# Recognition of Csm2 by a helical minibinder

The target was the CRISPR type III A-associated protein Csm2 from a Candidatus Bathyarchaeota archaeon: MRTLRRRRSSRGDSVNFEPPGEVENLFKLILEGKAKDAEEALNKAMEALSKYRRWDGFQGYIRGLEGILLSLKEKGRSTYLSGLNSHEALRKAKREFTKNIREELHAPYDKWYFKALLDYTDFLASNLPNLKDKG

The starting design was a minibinder of 83 residues: MKKEKLTEEELKELLRELEKENEKGEFGEPSAKEKSLEKIKERNPELRKNKEKLYKIFRALNLYKFGNIDLEEAVEEIKKVLE

Structure prediction before any mutation:
């Protein structure tokens, strides 16, 4: 506990951020279609994420989580997110979101926003091993 | 360009066209369309002078694309940027 120096300034490094278990639980409930439970899980995830509030642009991560939840609650609200139902779609989405996270011209807020979308994409890829590849 | 301000109906139509293009996945192949976008960026150095406005528009479009706001909300956000 004596290594207090964080000179690497990991506070802006969205690529290396790993979501806490409360975010994974939120994604699980979203995947299961449990919208009311997912709303409660979002609140718990925001509490777990409150220690990152001072990170530059981190509010974009919260905004991304909100969008994912809203897309569950209002079917058809995002045809993009609704289309993440095959391994090919997830691979293309991961590539697009990673590109946006690494784009130097984007503000930290938008990089964090895409990081939330990427984390959701990665969750889907790991938790839908039997995704149908329907044409 | 005759007018720089977009009407509300024109903004809604633009957003609908962007939504249709995104439904087909990324514009991933280096197509003639992608090459045309790169040439437009090179021709318009003044875009750097307005990058803050374009950036806010980009954010509004993504918020719409990924479900944070609906079409009417996106139009209002873009109108705020354009004054």
């Amino acid at each position: 506990m004596r290594t207090l120096r964080r000179r690497r300034s990991s506070r802006g490094d969205s690529v290396n951020f790993e979501p806490p278990g409360e975010v994974e639980n939120l994604f699980k409930l979203i995947l299961e279609g449990k919208a009311k439970d997912a709303e409660e899980a979002l609140n718990k995830a925001m509490e777990a994420l409150s220690k990152y509030r001072r990170w530059d642009g981190f509010q974009g991560y919260i905004r991304g989580l909100e969008g994912i939840l809203l897309s569950l609650k209002e079917k058809g609200r995002s045809t993009y997110l609704s289309g993440l139902n095959s391994h090919e779609a997830l691979r293309k989405a991961k590539r697009e979101f990673t590109k946006n996270i690494r784009e130097e011209l984007h503000a930290p807020y938008d990089k964090w926003y895409f990081k939330a979308l990427l984390d959701y994409t990665d969750f889907l890829a790991s938790n839908l091993p039997n995704l149908k590849d329907k044409g | 360009m005759k007018k720089e301000k977009l009407t509300e109906e024109e903004l809604k139509e633009l957003l609908r066209e962007l939504e249709k293009e995104n439904e087909k996945g990324e514009f991933g192949e280096p197509s003639a369309k992608e090459k045309s976008l790169e040439k437009i960026k090179e021709r318009n150095p003044e875009l750097r002078k307005n990058k803050e406005k374009l950036y806010k528009i980009f954010r509004a479009l993504n918020l719409y694309k990924f479900g944070n706001i609906d079409l009417e909300e996106a139009v209002e956000e873009i109108k705020k940027v354009l004054e």

The site combined hydrophobic and charged surfaces. From the binder's fourth helix, F66 reached into a cluster of target residues comprising Y80, L81, F97, Y113, F114 and L117. Binder R59 and K65 formed salt bridges with target D110 and E96, respectively. Earlier in that helix, binder Y55 and F58 lay against the target loop around H106, while just beyond it, binder G67 and N68 made hydrogen bonds.

The structures were computed rather than measured, as was every judgment of a mutation's effect on binding. Each round started from the best design so far, called the baseline, and was compared with it.

## Round 1: K65->L and N68->L

Binder K65 paired with target E96, rested on Y80 and made a backbone hydrogen bond to S78. Binder N68 hydrogen-bonded to target Y113 and the R63 backbone. With both changed to leucine, the variant came out far behind in the prediction and was dropped. It had no reliable bound position. Leucine's inability to make polar side-chain interactions was a likely cause, at either position or both.

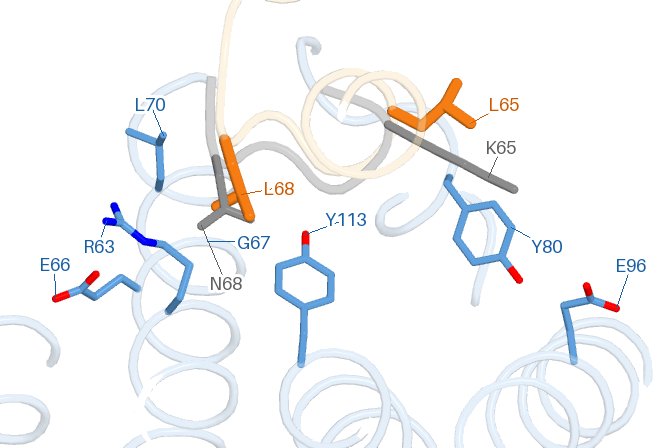
K65->L and N68->L, with old side chains gray, new ones orange and target residues, including R63, Y80, E96 and Y113, blue. Throughout, dashed lines are the polar contacts of just the one model drawn; a bond that most other predictions lack is treated as absent in the text.

## Round 2: N62->W and L63->M

Binder N62 touched target F114 and made a backbone hydrogen bond to Y113, while binder L63 lay against target R63 and Y113. Introducing tryptophan and methionine was predicted to weaken binding greatly, and the baseline stood. No dependable complex emerged. The bulky tryptophan may have crowded the target's aromatic rings, although the methionine could also have contributed.

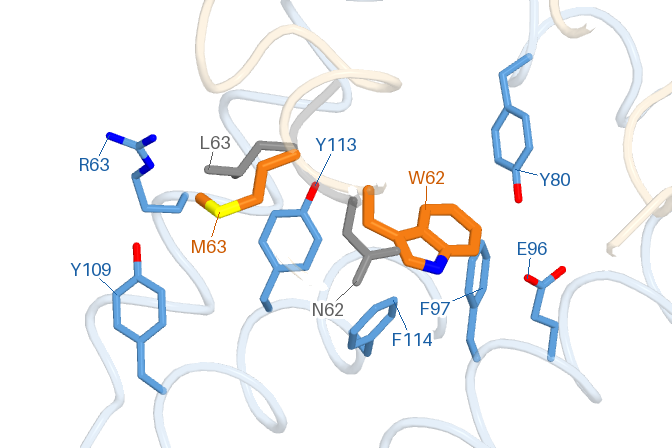
N62->W and L63->M near target R63, Y113 and F114.

## Round 3: K2->S and K51->R

Neither binder lysine, K2 near the N terminus or K51 in helix 4, had a consistent target partner. The variant with serine and arginine was a better predicted binder and became the baseline. Binder S2 remained free and R51 only grazed target L105, too little to explain the gain.

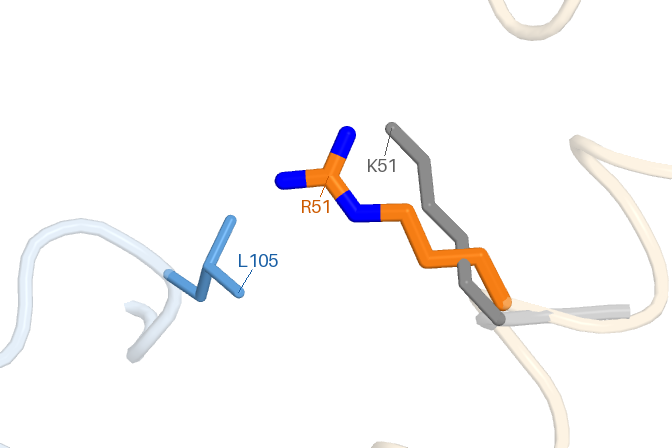
K51->R beside target L105.

## Round 4: N50->S and R51->K

Binder N50, a loop residue without a lasting contact, became serine, and R51, which grazed target L105, reverted to lysine. Predicted binding was essentially unchanged, so the baseline was retained. Neither new residue engaged the target, though binder E73 gained a salt bridge with target R77. The tolerated reversal cautioned against crediting arginine alone for the previous gain.

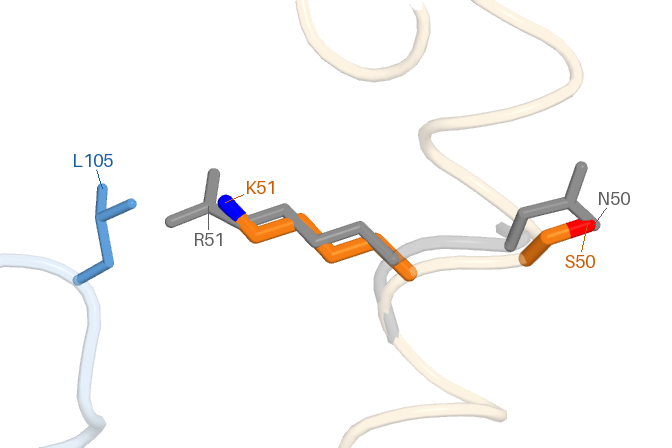
N50->S and R51->K, shown with target L105.

## Round 5: Y55->W and R59->A

Binder Y55 rested on target H106 and hydrogen-bonded to the A107 backbone. Binder R59 lay along target Y109 and paired with D110. The tryptophan and alanine variant was expected to be a much weaker binder and was set aside. It could not be placed on the target with confidence. Alanine's lack of charge and reach offered one explanation, and the larger ring at position 55 another.

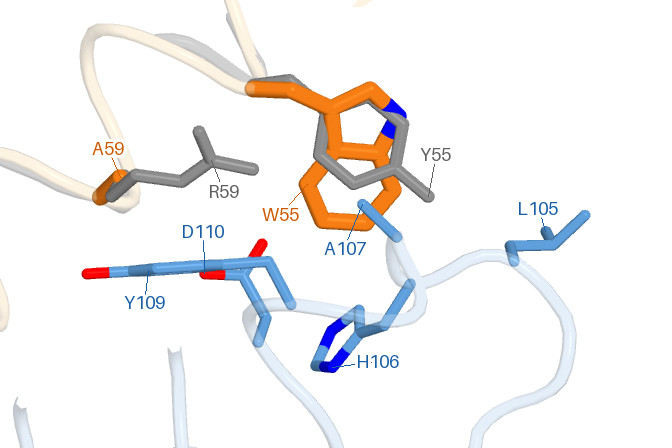
Y55->W and R59->A near target H106, A107, Y109 and D110.

## Round 6: R59->M and L63->V

Methionine replaced binder R59, the partner of target Y109 and D110, and valine replaced binder L63, which touched target R63 and Y113. This far poorer predicted binder was not kept. Binder M59 contacted target D110, Y113 and F114 but could form no salt bridge, and binder V63 reached only target Y113. Elsewhere, binder F58 lost target F114, while binder E73 paired with target R77. Nonpolar packing apparently could not replace the charge pair at D110.

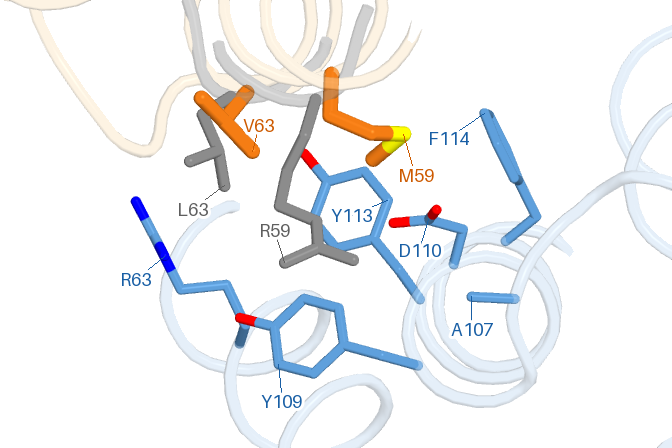
R59->M and L63->V among target R63, Y109, D110, Y113 and F114.

## Round 7: N22->Y and L63->V

Binder L63, against target R63 and Y113, again became valine, now alongside tyrosine in place of N22, an unengaged residue of binder helix 1. The variant came out about level in the prediction, leaving the baseline in place. Binder Y22 met target T79 and Y80, and the contact changes at binder positions 58, 63 and 73 recurred. This pointed to R59->M as the main liability in round 6, unless the new tyrosine masked a cost of valine.

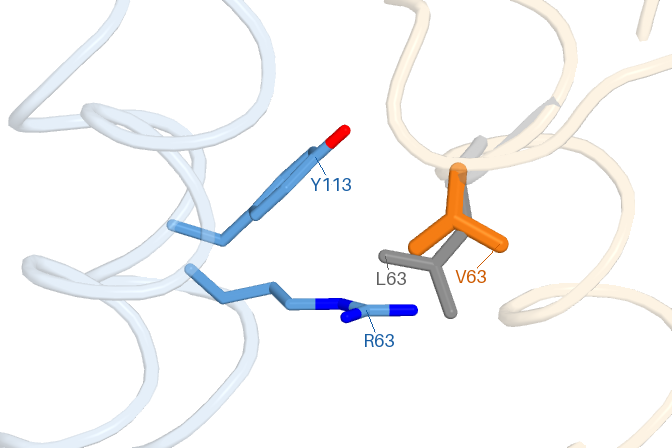
L63->V beside target R63 and Y113.

## Round 8: F66->V

Binder F66, surrounded by target Y80, L81, F97, Y113, F114 and L117, was shortened to valine. This single mutation was predicted to weaken binding severely and was discarded. No convincing bound arrangement remained. Hydrophobic character alone seemed insufficient, probably because a short, branched side chain could not fill the space occupied by the ring.

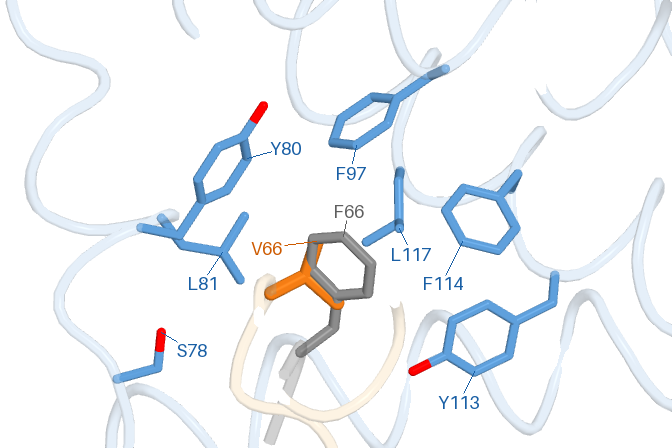
F66->V amid target Y80, L81, F97, Y113, F114 and L117.

## Round 9: Y55->I and F58->L

Two aromatic residues of binder helix 4 became aliphatic. Y55 had contacted target H106 and the A107 backbone, and F58 had touched target H106 and F114. The pair came out ahead in the prediction and was carried forward. The binder shifted, bringing both I55 and L58 against target L105. Smaller nonpolar side chains may have fitted this loop well enough to outweigh the lost hydrogen bond, though their separate contributions were unknown.

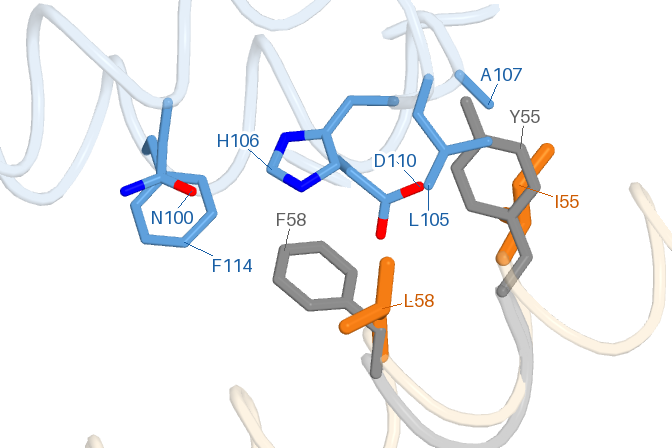
Y55->I and F58->L near target L105, H106, A107 and F114.

## Round 10: M1->K and L14->Y

The binder's terminal M1 and helix 1 residue L14 had no persistent target contacts. Changing them to lysine and tyrosine left predicted binding much as it was, and neither mutation was adopted. The binder's placement changed, but both positions stayed out of the interface, which probably accounted for the tolerance.

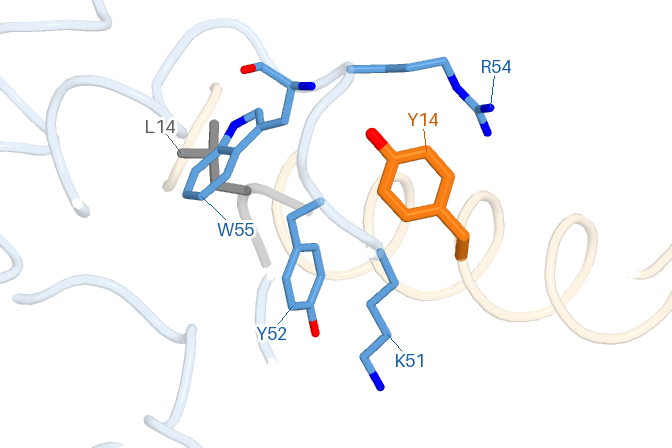
L14->Y, with the old binder overlaid on the new pose and target K51, Y52, R54 and W55 drawn.

## Round 11: E19->N and R59->I

Binder E19, then unengaged in helix 1, became asparagine. Binder R59, still against target Y109 and D110, became isoleucine. The result was expected to be a far weaker binder and was rejected. Its position on the target was uncertain. Alanine, methionine and isoleucine at position 59 had now all accompanied large losses, implicating the missing arginine even though each came with another mutation.

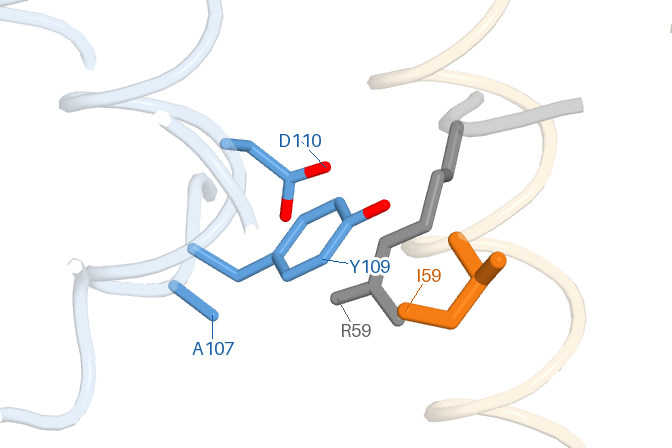
R59->I, overlaid on the earlier design's pose, near target A107, Y109 and D110.

## Round 12: E23->P and F66->N

Proline replaced binder E23, a helix 1 residue with no regular partner, and asparagine replaced binder F66, which sat among target Y80, F97, Y113, F114 and L117. The variant fell far behind in the prediction, and the baseline held. No well-defined complex was obtained. A small polar amide probably suited the hydrophobic cluster poorly, and proline may also have disturbed its helix.

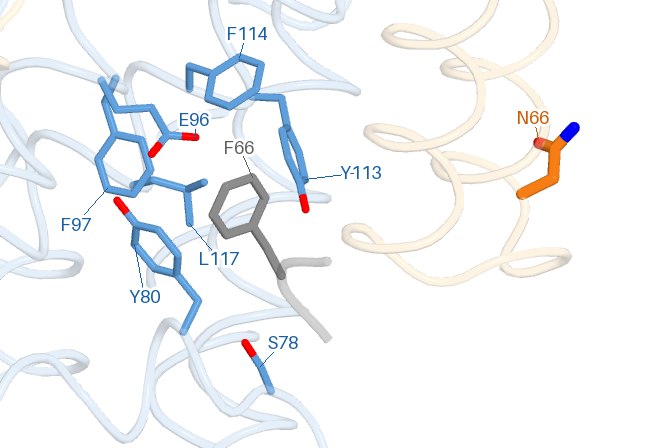
F66->N, overlaid on the earlier design's pose, among target Y80, F97, Y113, F114 and L117.

## Round 13: F27->Y and K56->L

Neither F27, in a binder loop, nor K56, in binder helix 4, consistently touched the target. Substituting tyrosine and leucine was predicted to strengthen binding, and both entered the baseline. The binder settled differently, yet neither new residue made a stable contact at this stage, so direct interactions did not explain the improvement.

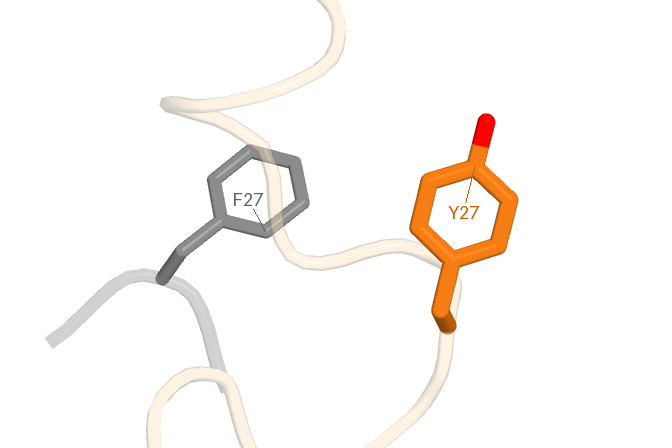
F27->Y, with the old binder overlaid on the new pose and no target residue near enough to draw.

## Round 14: L63->F and N68->A

Binder L63 touched target R63 and Y113, while binder N68 hydrogen-bonded with target R63, R77 and Y113. Phenylalanine and alanine in their places gave a much poorer predicted binder, which was abandoned. It lacked a trustworthy binding geometry. Alanine, like leucine earlier, could not supply the amide's hydrogen bonds, and phenylalanine may have been too large for its position.

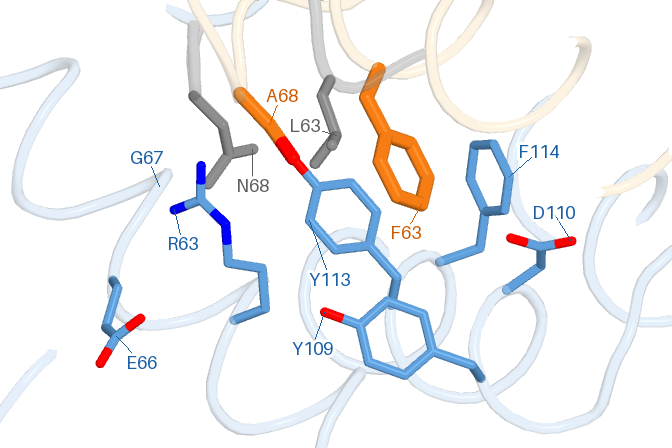
L63->F and N68->A near target R63, G67, Y109 and Y113.

## Round 15: L71->E

Binder L71, in helix 5 and without a sustained target contact, became glutamate. The variant was expected to be a much stronger binder and took over as the baseline. Binder E71 also stayed unengaged, but binder E19 now rested on target S78 and hydrogen-bonded to both the side chain and backbone of target T79. The benefit appeared to be indirect, and the contacts did not reveal how it reached helix 1.

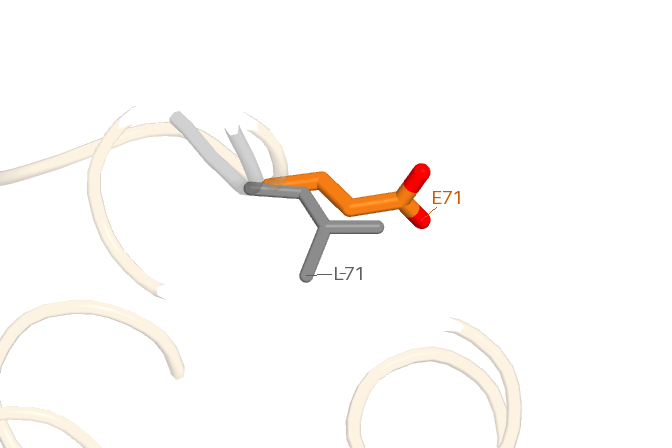
L71->E, with no target residue near enough to draw.

## Round 16: R51->L and L58->K

By now binder R51 hydrogen-bonded to the backbone of target E104 and leaned on L105, while binder L58 touched target L105 and H106. Changing them to leucine and lysine was predicted to weaken binding sharply, and neither was retained. In the shifted complex, binder L51 merely brushed target L105, and binder K58 scarcely reached target E104. Binder F66 gained target L81, but binder E19 lost target S78 and T79. Placing a charge at a nonpolar contact, removing a hydrogen bond, or both may have unseated the binder.

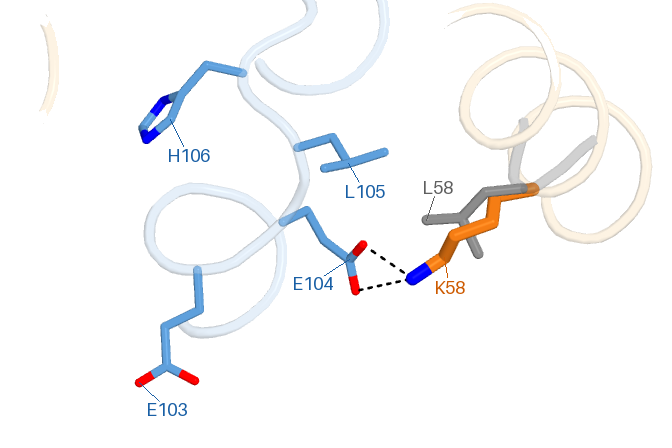
L58->K beside target E103, E104, L105 and H106.

## Round 17: N22->H and N68->Q

Binder N22, now hydrogen-bonded to target S78 and touching Y80, became histidine. Binder N68, bonded to target R63, R77 and Y113, became glutamine. The variant came out far behind in the prediction and was dropped. Binder H22 had no lasting partner. Binder Q68 touched target G67 and Y113 and kept the backbone bond to R77, but lost the hydrogen bonds to R63 and Y113. Binder E19 also lost contacts with target S78 and T79. Glutamine's extra methylene may have misplaced the amide, although the disruption along helix 1 could have mattered as much.

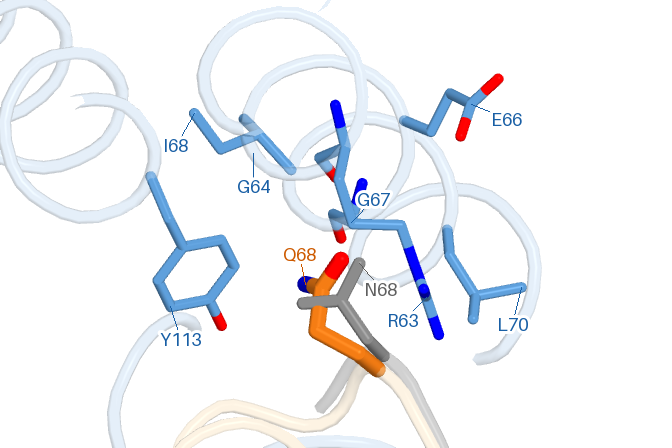
N68->Q near target R63, G67 and Y113.

## Round 18: E19->R and L37->Y

Binder E19 engaged target S78 and T79, whereas L37, in binder helix 2, only skimmed target L105. With arginine and tyrosine there, predicted binding was about the same, and the baseline stayed. Binder R19 hydrogen-bonded to the backbone of target G76, and binder Y37 lay against target L105. Target S78 gained a hydrogen bond with binder F66 but lost those with binder N22 and K65, and the bond from binder G25 to target K92 disappeared. Gains and losses plausibly cancelled.

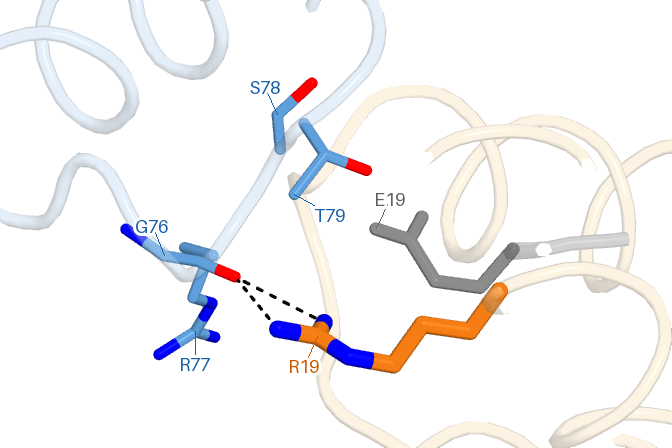
E19->R beside target G76, R77, S78 and T79.

## The final design

The best design overall arose in round 15: MSKEKLTEEELKELLRELEKENEKGEYGEPSAKEKSLEKIKERNPELRKNREKLILILRALNLYKFGNIDEEEAVEEIKKVLE

It carried K2->S, F27->Y, K51->R, Y55->I, K56->L, F58->L and L71->E, and was a far better predicted binder than the start, with a confidently modelled interface. Helix 4 remained central, flanked by binder E19, N22 and Y27 along target S78 to Y80. Binder K33 hydrogen-bonded to target N100, and binder E34 and E73 formed salt bridges with target K99 and R77, respectively.

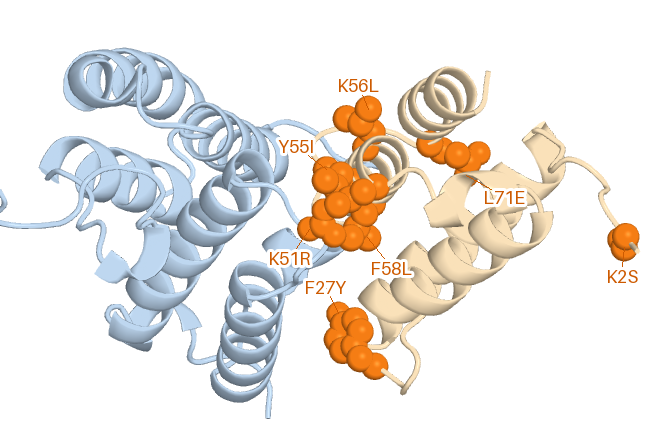
The final complex, with the target pale blue, the binder pale orange and side chains that differ from the start as orange spheres.

## What Csm2 asked of a binder

The predictions favored a large hydrophobic ring at binder position 66, where phenylalanine occupied the target's aromatic cluster. Around it, they favored binder R59 opposite target D110, and the short amide of binder N68 beside target Y113 and the R63 backbone. Only position 66 was tested alone, while the other two preferences rested on repeated losses in double mutants. Thinner evidence supported keeping binder K65 opposite target E96, a compact residue at 62 and a modest aliphatic one at 63.

Against target L105, the predictions preferred isoleucine and leucine together at binder positions 55 and 58 to the original aromatics. They also favored glutamate at binder position 71, outside the interface, which was accompanied by hydrogen bonds from helix 1 to target T79. The binder changes they argued against were shrinking F66, removing the charge of R59, replacing N68 even with glutamine and, more tentatively, adding bulk at 62 or 63 or a charge at 58.